The target was a PaaI family thioesterase from Actinomycetes: MTTTNPHRTARTLHTLVPAAHTLGIDVLSWTPAETRLRLAWARELCTAEGVLHGGVLMTLADTAGAACAYVGLPDGATTTTIESKTNFFRSVGHGDVVAFARPLHRGRNIIVVGTDLTDSADRPVAHVVQSQTVSTG

The starting antibody Fv, numbered sequentially along each chain: VH: EVQLLESGGGLVQPGGSLRLSCAASGFTFSSYLMHWVRQAPGKGLEWVSSISKDGSYTYYNYKVKGRFTISRDNSKNTLYLQMNSLRAEDTAVYYCARTHIRFGLIWGQGTMVTVSS VL: DIQMTQSPSSVSASVGDRVTITCRASQGIFNLLAWYQQKPGKAPKLLIYAASTLQSGVPSRFSGSGSGTDFTLTISSLQPEDFATYYCQQSLDPPLTFGQGTRLEIK

Computed backbone of the complex, before any changes:
Amino acid sequence: MTTTNPHRTARTLHTLVPAAHTLGIDVLSWTPAETRLRLAWARELCTAEGVLHGGVLMTLADTAGAACAYVGLPDGATTTTIESKTNFFRSVGHGDVVAFARPLHRGRNIIVVGTDLTDSADRPVAHVVQSQTVSTG
Amino acid sequence: EVQLLESGGGLVQPGGSLRLSCAASGFTFSSYLMHWVRQAPGKGLEWVSSISKDGSYTYYNYKVKGRFTISRDNSKNTLYLQMNSLRAEDTAVYYCARTHIRFGLIWGQGTMVTVSS
Amino acid sequence: DIQMTQSPSSVSASVGDRVTITCRASQGIFNLLAWYQQKPGKAPKLLIYAASTLQSGVPSRFSGSGSGTDFTLTISSLQPEDFATYYCQQSLDPPLTFGQGTRLEIK
């Protein structure tokens, strides 16, 4: 059973990441071990071919990875993304996309997060690895 | 720790039916795509069926389509396989499997189904 | 459907040997390939996922390589516990498909 912390809501995410509000990104779960965000297909987020733009998928994944890294930080610490790589496997022409972020490494100075994107049929859409520096002040 | 515990196997005659269950624990069951994979004695691994995390999409090996039905009850953390019109070639150990993050499978220990006169 | 073809079907080898097993997909699967080890009477065990990433707890003598259609599992110095059957599996599209297996036996 997943327990949602009151401070780990879509409202909090949108405050920390206004781009997530703009894209309509929703929170399914938000913990240091596992973070799941959802984005709905919308025409304005697509290429001319009616599939979600690759940059939109990258934004969803980046937001999920950053959110996952953030919630595990000591008070007053922040992160900055220094590298992100996306491998795309499948386009999305309808339905929701879920980003599932988990830490691959949590060090004192560097956090590495792996994020898998899946479509509404649970097929692989993309895989993202991102590295973040940790700054305490 | 992830645990998958299959049950419901046994001896059945050709044309008969069995229902397999897989009890899941140690993870959020409703967040994962689930599978059945079988292995006939002395043979390789053969995918049987998969079901999406909310149950809205199901996939079947052509050899079992129309005879087997995969389902899940997310409120009970349980995966099912209803097997009808069983044939001798369905004799196998049946494994419950969960997709591991990043595209591998995590396996249960299996339950034996024997179809013979 | 994506067919997976393993080679060879069996290998006889001695402790300390290097062994290479190959897997070919009938179409591109990116790096969405897993390797499993199975000992008699046991469930398969995940060794490698995403073609080259070792699962936690797997010894470093196991390595995977490849992308697209051609993939390789290498065991750099066989240990007695490595004698088993090995399977590859693609996870790009249902039906999920396995190679036919490679049996690794003591010479």

All structures and effects on binding were computed by a predictive model, not measured.

With heavy-chain K53V+Y57E, the variant was predicted to bind far worse than the starting design, which remained the incumbent. Heavy-chain K53 had made a salt bridge and a backbone hydrogen bond with target D122, while heavy-chain Y57 had rested against target S120 and A121. The variant could not be placed reliably on the target. Removing a positive charge and adding a negative one near an aspartate may have hurt, as may losing the ring, but the two mutations were not separated.

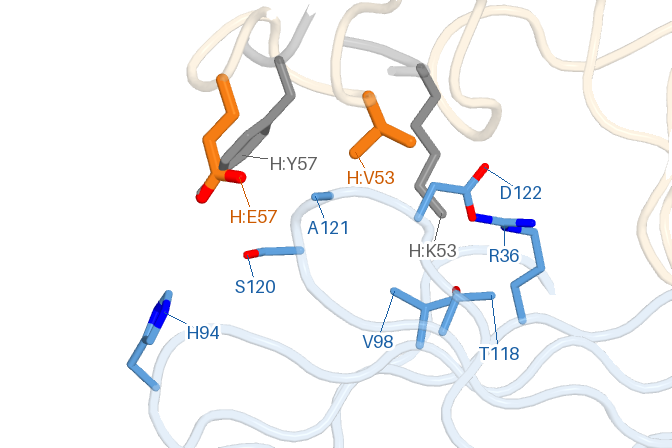
Heavy-chain K53V+Y57E near target R36, S120, A121 and D122, with old side chains in gray, new ones in orange and target residues in blue. Dashes in these pictures mark polar contacts in a single prediction; the text follows the consensus of the predictions, so the two can differ.

The short version for light-chain P94I: much worse predicted binding than the incumbent. This CDR-L3 proline had no consistent contact with the target, and the variant had no trustworthy binding mode, so the contacts did not explain the drop. Proline restricts the backbone, and replacing it may have changed the loop in a way this particular design could not accommodate.

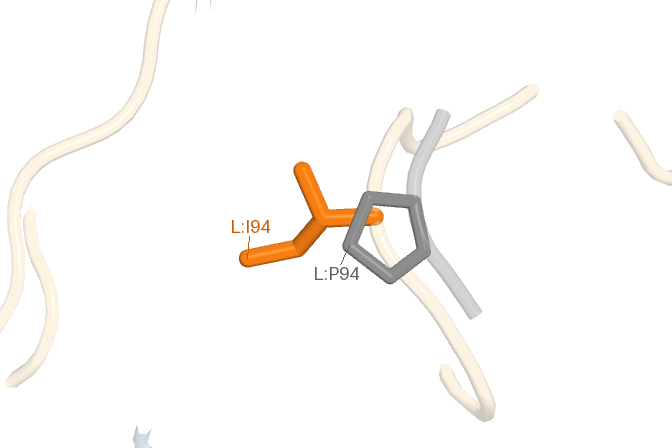
Light-chain P94I, with no target residue close enough to be drawn.

By the model's reckoning, the heavy-chain S52R + light-chain N31W variant was a far weaker binder than the incumbent. Heavy-chain S52 had only grazed target D122, and light-chain N31 had only brushed target F89. Arginine beside an acid and tryptophan beside a ring looked complementary, yet no dependable complex emerged. One or both may have been too bulky.

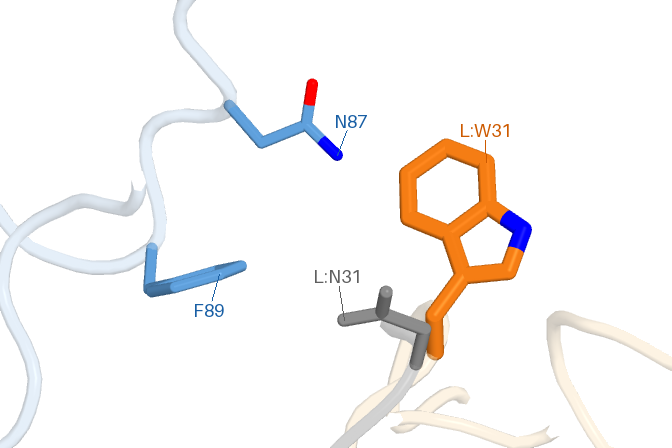
Light-chain N31W near target N87 and F89, with the variant laid onto the earlier design's pose.

As far as binding the target went, light-chain L32D+D93L was predicted to be highly detrimental. In the incumbent, light-chain L32 lay against target F89 and P124, and light-chain D93 formed a salt bridge with target R90. The variant's placement was uncertain, but it plausibly mismatched both sites, putting a charge on a hydrophobic patch and leaving the arginine without its partner.

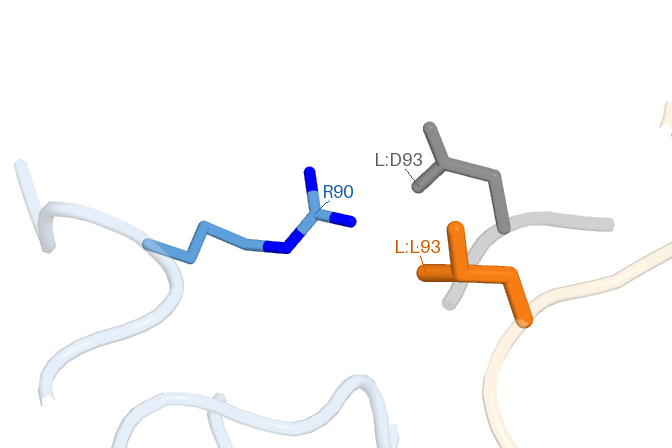
Light-chain D93L beside target R90.

Under heavy-chain Y32F+Y57L, the predicted affinity moved sharply downward, so the starting design stayed in place. Heavy-chain Y32 in CDR-H1 had leaned on target F100, and heavy-chain Y57 in CDR-H2 on target S120 and A121. With no reliable structure for the variant, the loss could have come from the missing hydroxyl at 32, the missing ring at 57, or both.

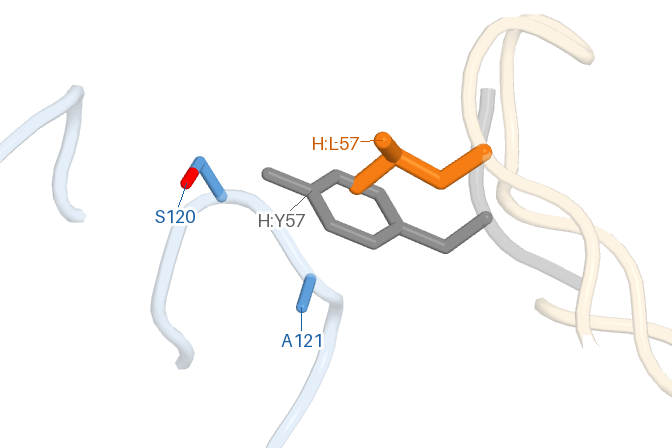
Heavy-chain Y57L beside target S120 and A121.

With heavy-chain L33A, the variant was predicted to rank above the incumbent as a binder, and it took over. The CDR-H1 leucine had made only glancing contact with target D122, whereas alanine sat snugly against it. Heavy-chain F103 also gained contact with target T118. The smaller side chain probably let the target's D122 loop settle closer.

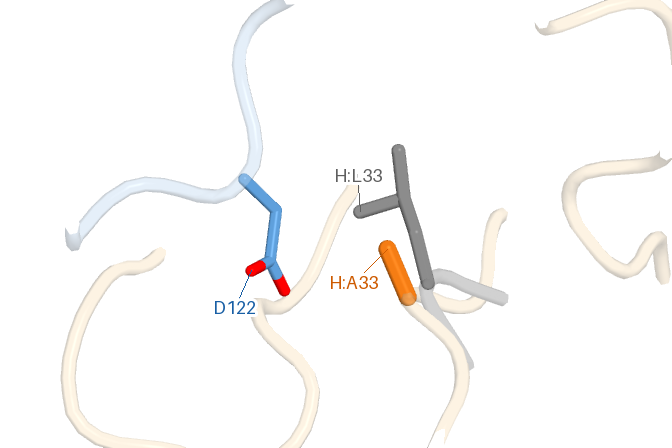
Heavy-chain L33A beside target D122.

The short version for light-chain F30L+D93N: far worse modelled binding than the new incumbent. The pair removed the light-chain F30 ring that had met target F89, along with the light-chain D93 charge that had paired with target R90. Either loss could have mattered, and the modelled complex was too uncertain to show any replacement contacts.

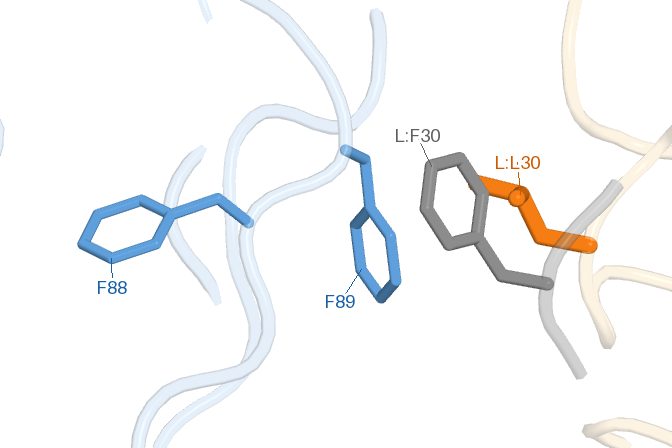
Light-chain F30L near target F88 and F89.

By the model's reckoning, heavy-chain K53Y+I101T gave a stronger binder than the incumbent, and both mutations were carried forward. Heavy-chain Y53 gave up the salt bridge to target D122 but kept the backbone hydrogen bond, and it now lay against target R36 and V98. Heavy-chain residue 101 only skimmed target R102 and D116, before and after. Elsewhere, heavy-chain S31 reached target F100, and heavy-chain Y32 and Y59 gained hydrogen bonds to target E34 and the A121 backbone, respectively. An aromatic ring plausibly suited the arginine and valine surface better than lysine had, though neither mutation was tested alone.

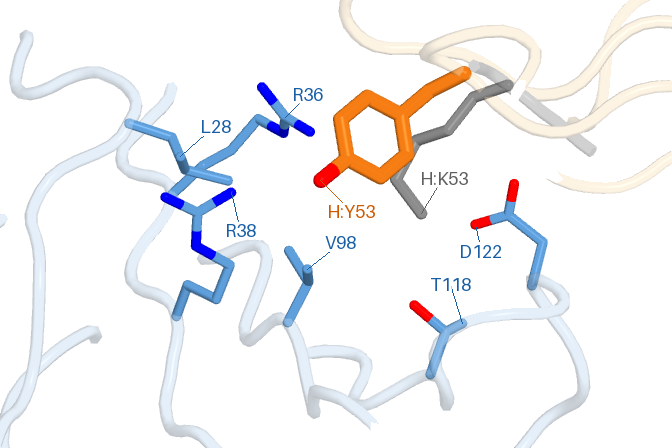
Heavy-chain K53Y among target residues including R36, V98 and D122.

As far as binding went, light-chain D93N alone was computed to be detrimental, and it was dropped. The incumbent's salt bridge to target R90 became a hydrogen bond. Asparagine has nearly the shape of aspartate, so this suggested that the negative charge itself was useful.

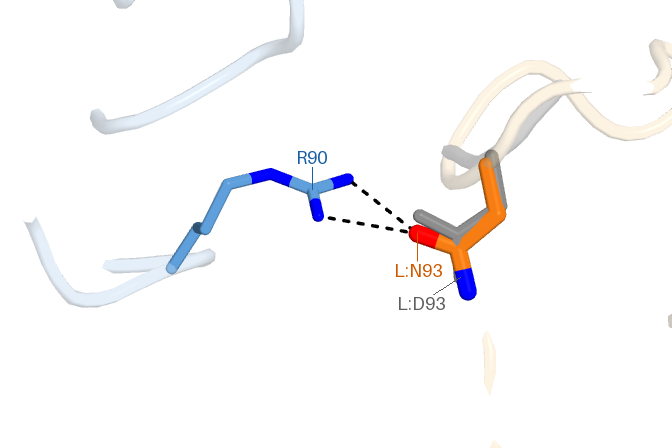
Light-chain D93N beside target R90.

Under heavy-chain T99I + light-chain P94I, the predicted affinity moved upward, and this variant became the incumbent. Heavy-chain T99 in CDR-H3 had lacked a regular partner, but isoleucine reached target D122. Light-chain P94 by now contacted target R123, and isoleucine kept that contact. CDR-H1 also changed partners: heavy-chain T28 met target S29, and heavy-chain S31 met target L28 and gained a backbone hydrogen bond with target R36. In exchange, heavy-chain S31 and Y32 left target F100, and heavy-chain Y53 lost its backbone hydrogen bond with target D122. Light-chain P94I had fared badly alone, so its effect seemed to depend on the earlier mutations or to be offset by heavy-chain T99I.

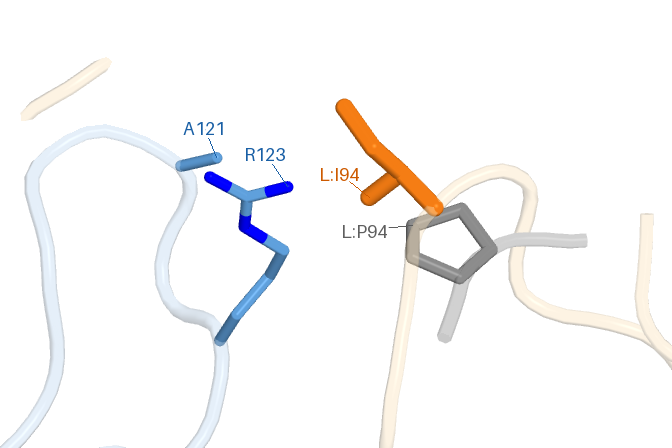
Light-chain P94I near target A121 and R123.

With heavy-chain A33Y, the variant was expected to fall far below the incumbent as a binder. Alanine had fitted closely against target D122, and with tyrosine the model found no convincing arrangement. Together with the earlier gain from trimming leucine, this pointed to a site with little spare room.

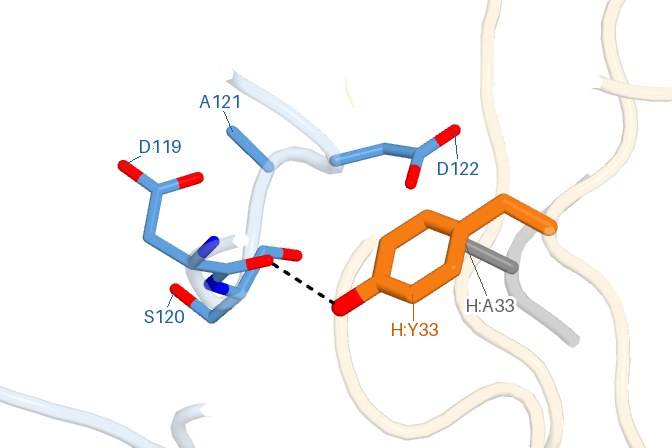
Heavy-chain A33Y near target D119, S120, A121 and D122.

The short version for heavy-chain R102F + light-chain D93G: binding was predicted to be much weaker than the incumbent's. At heavy-chain 102, phenylalanine kept the backbone hydrogen bond with target D116 and still rested on target H127, but it lost arginine's salt bridge to the former and hydrogen bond to the latter. Light-chain G93 hardly reached target R90 and R123, both of which had formed salt bridges with the aspartate. The lost charge pairs were the probable cause, though each mutation's share was unknown.

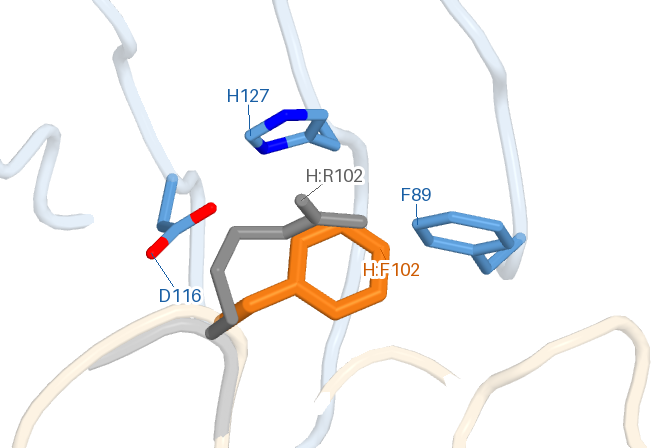
Heavy-chain R102F near target F89, D116 and H127.

By the model's reckoning, the heavy-chain A33K+H100T variant was a much weaker binder than the incumbent. The lysine still touched target D122, added contact with target S120, and hydrogen-bonded to target T118 and the backbone of T118 and D119. However, heavy-chain Y53 no longer lay against target D96. Heavy-chain residue 100 had no persistent target contact in either form. The new bonds may not have repaid the cost of burying a long, charged side chain in a tight space, or H100T may have disturbed CDR-H3.

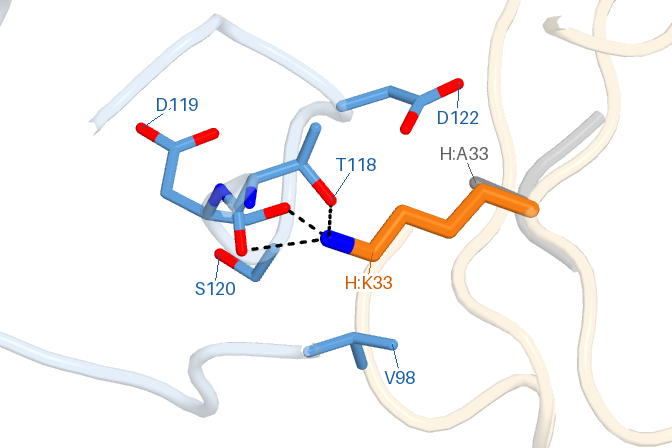
Heavy-chain A33K near target T118, D119, S120 and D122.

As far as binding the target went, heavy-chain S50R+I99T was expected to be strongly detrimental, and the incumbent held. Heavy-chain S50 had not engaged the target consistently, whereas arginine contacted target D122 and hydrogen-bonded to the backbone of A121 and D122. Reverting heavy-chain 99 to threonine left it only faintly touching target D122. Heavy-chain S31 and Y32 returned to target F100, and heavy-chain Y53 to target R36, while heavy-chain T28, S31 and Y32 lost their packing with target S29, L28 and R36, respectively. This partial reversal hinted that heavy-chain I99 supported the newer arrangement, although crowding by the arginine could also have contributed.

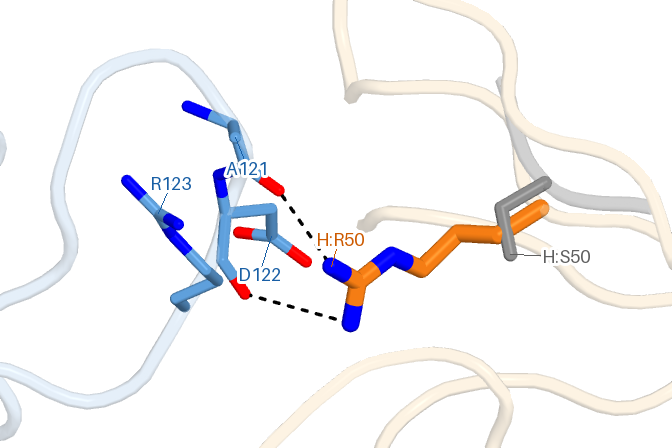
Heavy-chain S50R near target A121, D122 and R123, with the old binder laid onto the new pose.

The best design overall carried heavy-chain L33A+K53Y+T99I+I101T and light-chain P94I. It was predicted to bind far better than the start, and its interface was modelled with confidence.

Its sequence: VH: EVQLLESGGGLVQPGGSLRLSCAASGFTFSSYAMHWVRQAPGKGLEWVSSISYDGSYTYYNYKVKGRFTISRDNSKNTLYLQMNSLRAEDTAVYYCARIHTRFGLIWGQGTMVTVSS VL: DIQMTQSPSSVSASVGDRVTITCRASQGIFNLLAWYQQKPGKAPKLLIYAASTLQSGVPSRFSGSGSGTDFTLTISSLQPEDFATYYCQQSLDIPLTFGQGTRLEIK

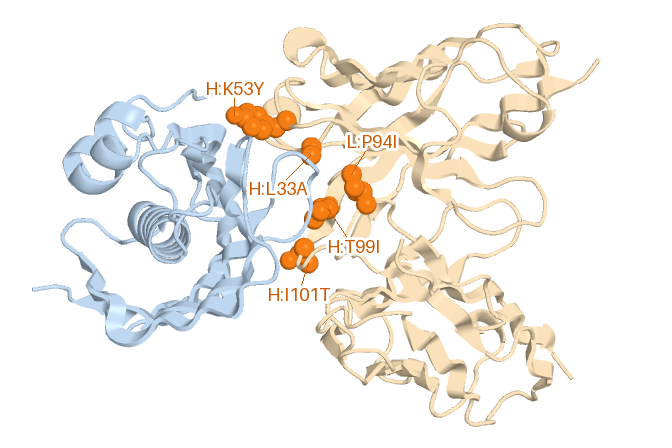
The whole final complex, with the target in pale blue, the binder in pale orange and side chains that differ from the start as orange spheres.

The predictions favored a close fit around target D122, with a small residue at heavy-chain 33, alongside heavy-chain I99 and a hydrogen bond from heavy-chain H35. They favored designs with tyrosine at heavy-chain 53, against target L28, D96 and V98. Heavy-chain Y57 and Y59 covered target S120, while heavy-chain S31 and Y32 offered hydrogen bonds to target R36 and E34.

The preferred designs also kept hydrophobic side chains at light-chain 30 and 32 and heavy-chain 103, over target F89 and P124. They matched charges by pairing light-chain D93 with target R90 and R123, and heavy-chain R102 with target D116. The clearest things to avoid were bulk at heavy-chain 33 and loss of the charge at light-chain 93, while light-chain I94 was tolerated only in the company of other changes. The remaining preferences rested on paired mutations or modelled contacts alone and were less certain.